# Tuning a minibinder against a Streptomyces transcriptional regulator

One arginine stands out at this site, projecting from a threonine-rich helix to meet two tyrosines and a serine of the starting binder. The target is a predicted transcriptional regulator from Streptomyces, possibly just one domain of it, and the binder is a 91-residue helical miniprotein.

Target sequence: MAEGPGDRTAGDRSAGGRSERRPAGELEASVLAALWAADTPLTPVAVQGALGGGLARTTVTTILTRLHAKGTVTRVFAGRGYAYAPAQDPPGLTARRMHAELDKDANRGTVLARFVSGLGPEDEELLRSLLDDGPADPESSP

Starting binder: PSELERILAGMLADPETENLVNNLAAMPEAGDDYIQLASDEFMYRFMEENGIDSEYFSYELLGELRRAFLVVVRPRVRRLRRELRRARGEQ

The predicted pose of the binder on its target:
Amino acid sequence: MAEGPGDRTAGDRSAGGRSERRPAGELEASVLAALWAADTPLTPVAVQGALGGGLARTTVTTILTRLHAKGTVTRVFAGRGYAYAPAQDPPGLTARRMHAELDKDANRGTVLARFVSGLGPEDEELLRSLLDDGPADPESSP
Amino acid sequence: PSELERILAGMLADPETENLVNNLAAMPEAGDDYIQLASDEFMYRFMEENGIDSEYFSYELLGELRRAFLVVVRPRVRRLRRELRRARGEQ
Repeated sequence: MAEGPGDRTAGDRSAGGRSERRPAGELEASVLAALWAADTPLTPVAVQGALGGGLARTTVTTILTRLHAKGTVTRVFAGRGYAYAPAQDPPGLTARRMHAELDKDANRGTVLARFVSGLGPEDEELLRSLLDDGPADPESSP
Repeated sequence: PSELERILAGMLADPETENLVNNLAAMPEAGDDYIQLASDEFMYRFMEENGIDSEYFSYELLGELRRAFLVVVRPRVRRLRRELRRARGEQ
């Protein structure tokens, strides 16, 4: 049986992938999904259980630590360790994703120029105001 | 000498490793799970400070690195915790 392109490799973590860049964080996505499905912050043990136990608890902790460093999740101290939840700041998460996209492109200045050129009048005015004075919540129009 | 071995040697030589051990020993209720968490945080911070992109490593390899680091760190924390307990318990 010939190997199919793409789908078996994506799920099985083939040995060949560890010496090169790995595709996007499929493990990170699984952890995030478990956190979003929960009504309360989850410990690494609880995340491990939600994922069916296929990942070692120590691996889950390593993933959660990176997600926390990236600002994708928050955590609270729960006596003996941390419990994690998705970041509840959708605008902040969106801003972080925008920064990540900007960082992918070597032509950062061109990307910014194109972004600014695409702004509508209200967004242009708001951005200008934020760069000049920086009010956190500009409810009043100039 | 693998890239992970060089990173491990650098982590163990970093003066902040002593601070990590001292901080963990000062928290006697912090179990092995918290020690692992603090070690993961140290690992990521060390990589960032040294220009090492942790995203180039699989989570399995990061786990191997952390486990090797903990072979050294965990006994040091336990030893220092015993020393601190003796100093207090002789009250």

Every structure here is modeled, and every verdict on binding is a prediction from that model, not a measurement. Each variant is built from and compared with the working design, meaning the best one so far.

## 1. Y34→M + L37→M + S54→E

Y34→M + L37→M + S54→E scores far below the starting design. Originally, binder L37 rests against target Y82, binder S54 hydrogen-bonds to target R66, and binder Y34 has no lasting partner. The variant cannot be placed reliably on the target, so there are no new contacts to explain the drop.

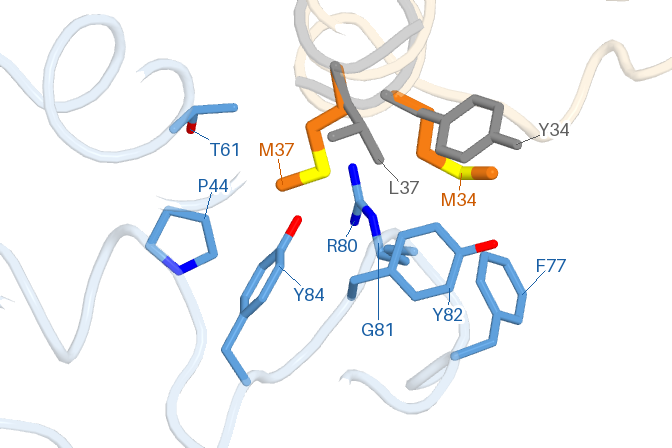
L37→M and Y34→M are overlaid on the earlier pose, with old side chains gray, new ones orange and target residues, including F77 and Y82, blue. Each close-up shows one of several predicted models, with close polar atoms joined by dashes; a bond that most other predictions lack is treated as absent in the text.

## 2. A26→N + D40→A + R66→L

With A26→N + D40→A + R66→L, the design ranks much lower. Binder D40 starts out hydrogen-bonded to target T62, while the binder's own R66 only grazes target T58 and T62, and its A26 makes no steady contact. Alanine may remove a useful polar group beside the threonines, but the variant's placement is too uncertain to check this.

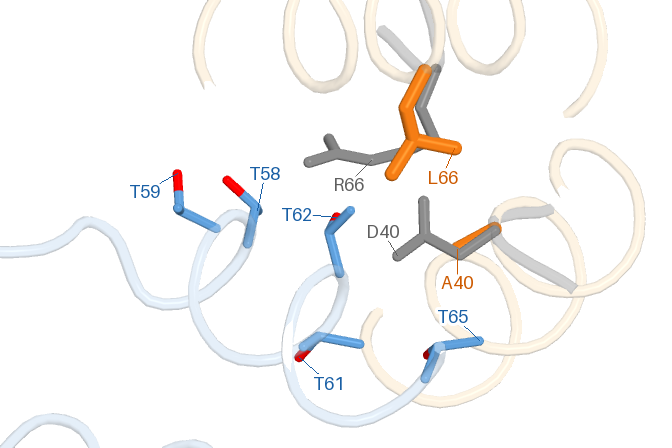
Binder D40→A and R66→L are overlaid on the earlier pose near target T58, T62 and T65.

## 3. L37→A + Y56→A

L37→A + Y56→A outperforms the start by a wide margin in silico and becomes the working design. Binder A37 still touches target Y82, and loop position 56 trades target R21 for R18. The binder shifts, gaining hydrogen bonds from its G31 and D40 to the backbones of target R80 and T62, respectively, while its Q36 loses one to target T58. Smaller side chains plausibly let it settle into a better position, though neither substitution can be credited alone.

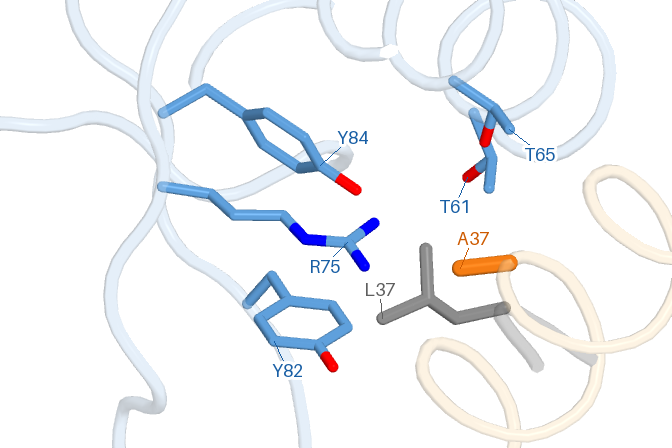
L37→A is shown with target T65, R75 and Y82.

## 4. F57→Q + E60→W

The pair F57→Q + E60→W ranks lower than the working design. Binder position 57 has no steady partner either way. On helix 4, the new W60 lies against target G17, E20 and R21, but the pose moves and binder D33 loses its salt bridge to target R57. The added packing may not repay that disturbance.

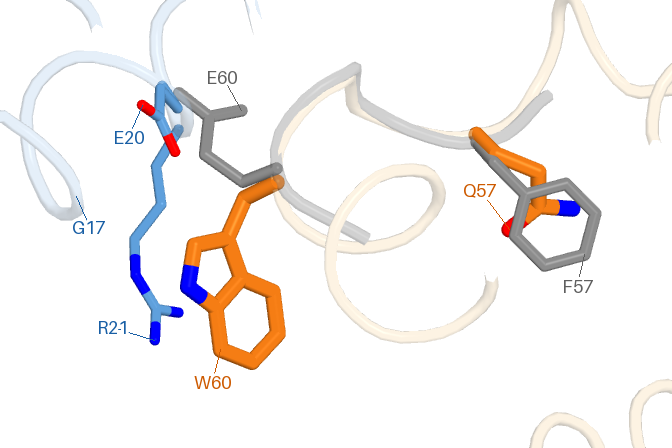
E60→W and F57→Q appear with target G17, E20 and R21, the old binder overlaid on the new pose.

## 5. A56→E + E60→Y + L62→E

A56→E + E60→Y + L62→E underperforms badly in silico. Beforehand, binder A56 touches target R18 and binder L62 brushes target T62 and R66; afterward, no dependable complex emerges. One possible cost is putting a charge at binder position 62, where it could be partly shielded from water.

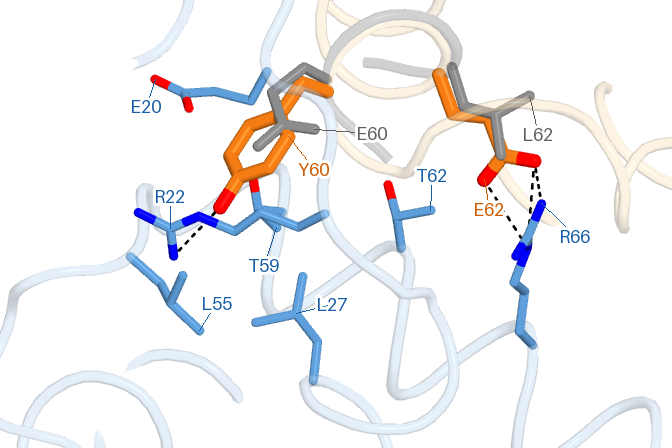
E60→Y and L62→E are drawn with target L27, T59, T62 and R66.

## 6. L61→E + R66→L

L61→E + R66→L scores above the working design, and both substitutions carry forward. Binder R66 gives up hydrogen bonds to target T58 and T62, and the leucine nestles against target T58, T61 and T62. Threonine offers a methyl group as well as a hydroxyl, which may explain why a nonpolar neighbor suits it. Binder Q36 and D40 gain hydrogen bonds to target T61 and T65, respectively. Binder E61 has no steady contact here, but its contribution cannot be separated out.

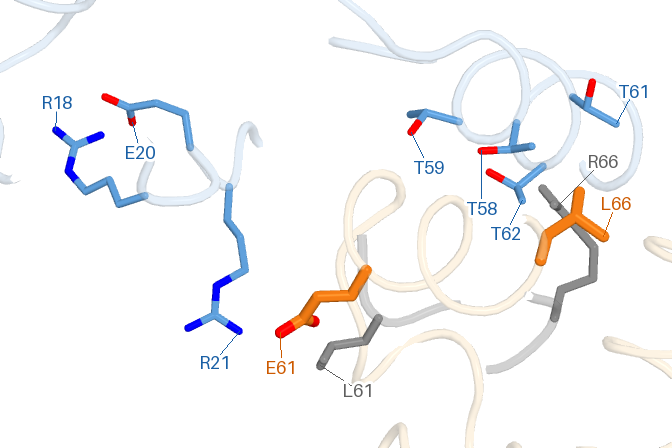
Binder R66→L and L61→E appear with target R21, T58, T61 and T62.

## 7. Y44→R + R67→L

Making Y44→R + R67→L leaves the design ranked lower. Binder Y44, on helix 3, covers target T62, T65 and R66 and hydrogen-bonds to the T62 backbone. Arginine keeps only the contact with target R66, bringing two positive charges together, and binder Y59 loses its hydrogen bond to that residue. Binder position 67 touches target T58 either way, so the tyrosine looks like the costlier loss.

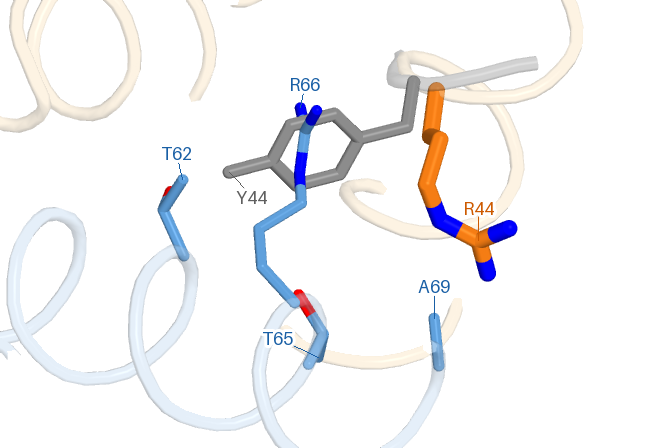
Y44→R is shown beside target T62, T65 and R66.

## 8. G31→V + Y44→E

G31→V + Y44→E scores far below the working design. Binder E44 forms a salt bridge with target R66 but abandons the threonines, and binder Y59 again loses its bond to that arginine. In the binder's loop, V31 touches target R80 without glycine's backbone hydrogen bond. A complementary charge apparently cannot make up for these losses.

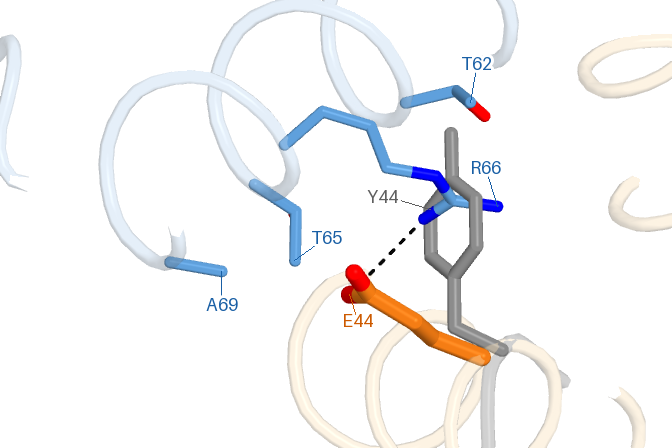
Y44→E is drawn near target T62, T65 and R66.

## 9. Y59→E + R67→H

The variant Y59→E + R67→H ranks much lower. Binder Y59 normally sits among target A24, L27, E28, T62, I63 and R66, hydrogen-bonding to E28 and R66, while binder R67 leans on target T58. The model finds no trustworthy placement after the change. Glutamate is probably a poor fit for a partly nonpolar pocket that already holds an acid.

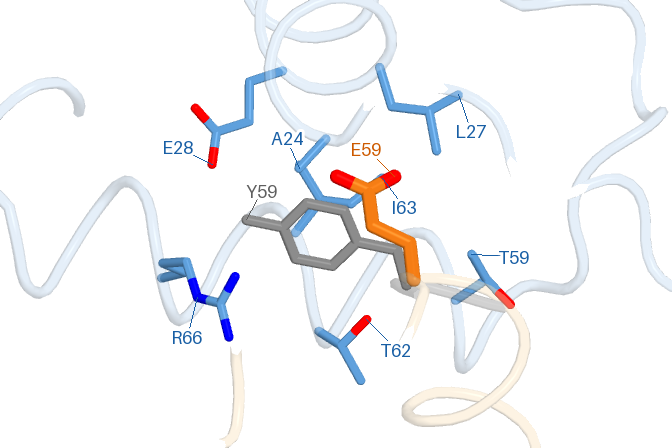
Y59→E is overlaid on the earlier pose among target L27, E28, I63 and R66.

## 10. Y59→E + E60→W

In silico, Y59→E + E60→W heavily underperforms the working design. Binder E59 touches target I63 and pairs with target R66, but it sits near the like charge of target E28 and lacks most of the ring's packing. Binder Y44 and S54 also lose interactions with target R66, and W60 only skims the surface. This suggests that the tyrosine helps organize its neighbors around the arginine.

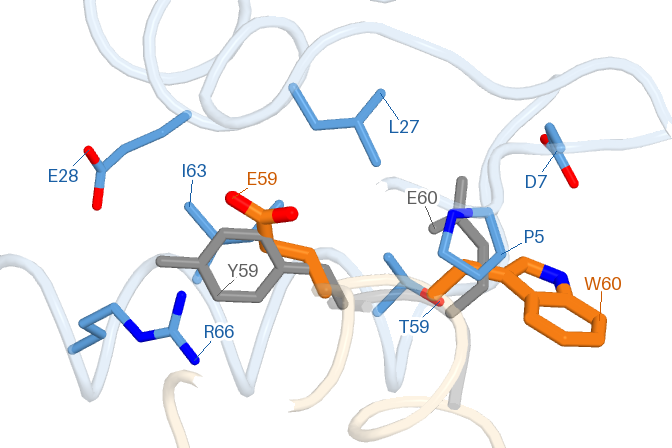
Y59→E and E60→W appear with target L27, E28, I63 and R66.

## 11. E29→Q + L62→W

E29→Q + L62→W ranks far lower. Binder loop position 29 loses its backbone hydrogen bond to target R80. Binder W62 contacts target T62 as leucine does, but binder Y44 loses both its packing and its hydrogen bond there. The bulky indole may crowd the tyrosine away, and new contacts with target P44, F77 and G81 do not seem to compensate.

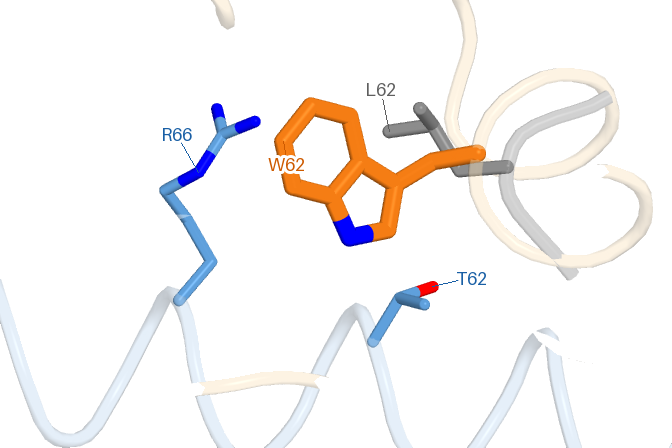
Binder L62→W is shown with target T62 and R66.

## 12. Y44→S + S58→D + E60→W

Together, Y44→S + S58→D + E60→W score below the working design. Binder D58 gains contact with target R21, and binder W60 with target R22 and L27. However, the short S44 holds none of the tyrosine's contacts, and binder Y59 loses its hydrogen bond to target R66. That bond disappears with arginine, glutamate or serine at binder position 44, suggesting that the ring supports it.

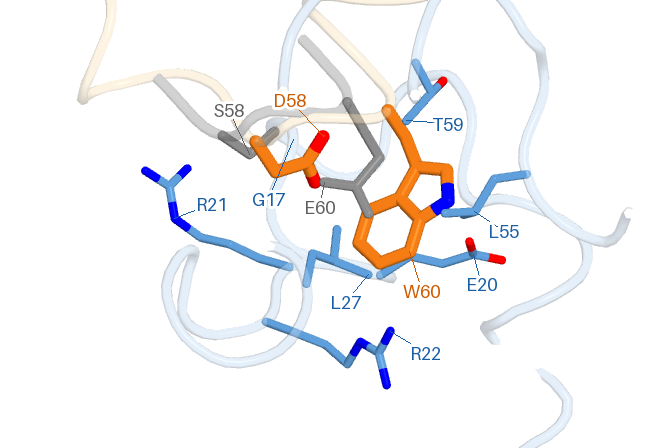
E60→W and S58→D are drawn near target R21, R22 and L27.

## 13. D40→S + A87→Q + E90→G

D40→S + A87→Q + E90→G ranks higher and becomes the working design. Binder D40 spans target T61, T62 and T65, whereas serine keeps just the packing and hydrogen bond at T65. Binder E41 now also touches that threonine, and binder E60 bonds to the backbone of target R22. A small neutral hydroxyl may be cheaper to bury than a carboxylate, while offering a bond that alanine cannot. Binder positions 87 and 90 have no steady target contact, although an indirect effect remains possible.

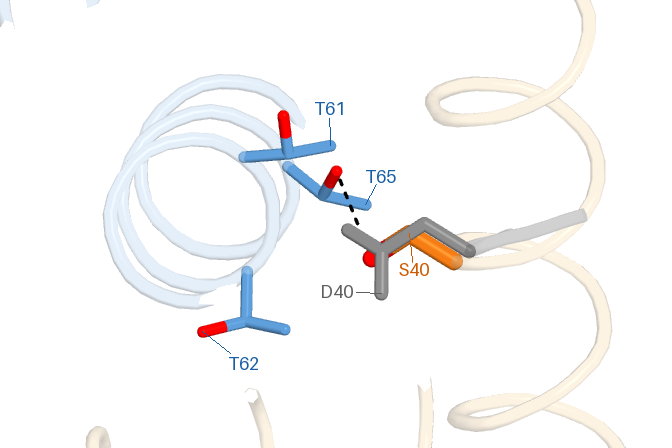
D40→S is shown beside target T61, T62 and T65.

## 14. Y34→G + E41→D

Y34→G + E41→D scores about level with the working design and is not kept. Binder position 34 exchanges aromatic packing against target F77 and Y82 for a backbone hydrogen bond with target R80. Binder D41 retains the salt bridge to target R75 but no longer reaches T65. Either the gain offsets the losses, or those contacts matter little.

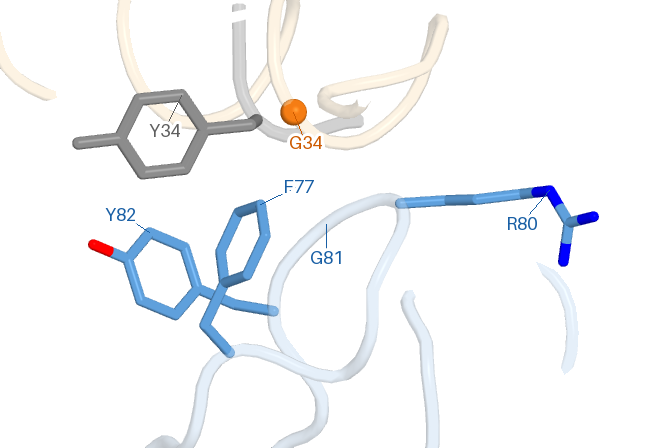
Y34→G appears with target F77, R80 and Y82.

## 15. Y59→Q + L70→H

With Y59→Q + L70→H, the design underperforms sharply in silico. Binder Y59 fills its pocket beforehand, while binder L70 merely grazes target T58, and the variant has no convincing docked arrangement. Since neutral glutamine also fares poorly at binder position 59, losing the ring probably matters apart from charge, though that position is never changed alone.

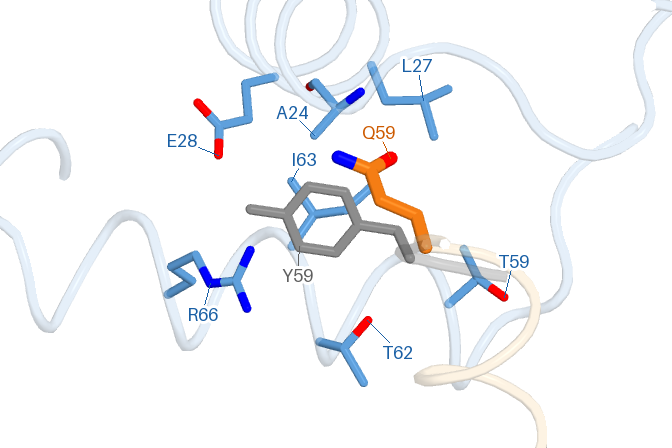
Y59→Q is overlaid on the earlier pose among target L27, E28, I63 and R66.

## 16. S54→T + E60→I

S54→T + E60→I ranks about the same, so the working design stays. Binder T54 preserves both of serine's hydrogen-bonding roles at target R66, consistent with their shared hydroxyl. Binder I60 gives up glutamate's contacts with target E20, R21 and R22 and only brushes target L55 and T59. Those loop contacts therefore seem dispensable.

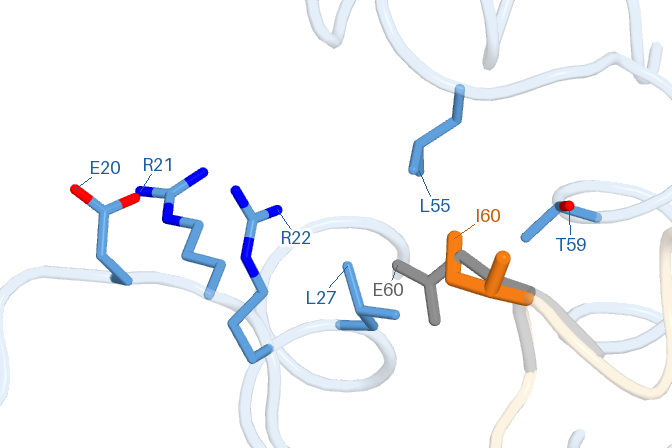
E60→I is drawn with target E20, R21, R22, L55 and T59.

## The best design and what the target wants

Variant 13 is the best overall and ranks far higher than the start. It carries L37→A + D40→S + Y56→A + L61→E + R66→L + A87→Q + E90→G, and its interface is predicted with confidence.

Final binder: PSELERILAGMLADPETENLVNNLAAMPEAGDDYIQAASSEFMYRFMEENGIDSEAFSYEELGELLRAFLVVVRPRVRRLRRELRRQRGGQ

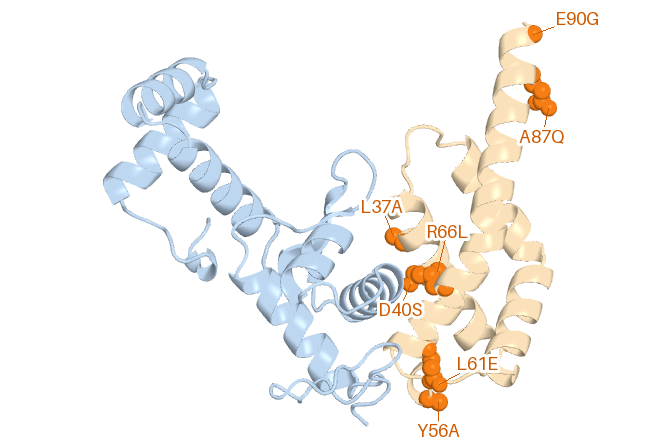
The final complex shows the target in pale blue and the binder in pale orange, with side chains that differ from the start as orange spheres.

The predictions favor two binder tyrosines around target R66: Y59 in the pocket lined by target L27, E28 and I63, and Y44 across target T62 and T65. Serine or threonine at binder position 54 completes that cluster. Along the target's threonines, they favor leucines at binder positions 62 and 66 and a small hydrogen-bonding residue at 40. Alanines suit binder positions 37 and 56, G31 offers its backbone to target R80, and acids at binder positions 33 and 41 pair with target R57 and R75.

Because substitutions come in groups, these preferences are inferences. The predictions argue against replacing either tyrosine, even to gain a salt bridge, and against charge or extra bulk at binder position 62. Every variant with an aromatic residue at binder position 60 also ranks lower, even where it adds contacts.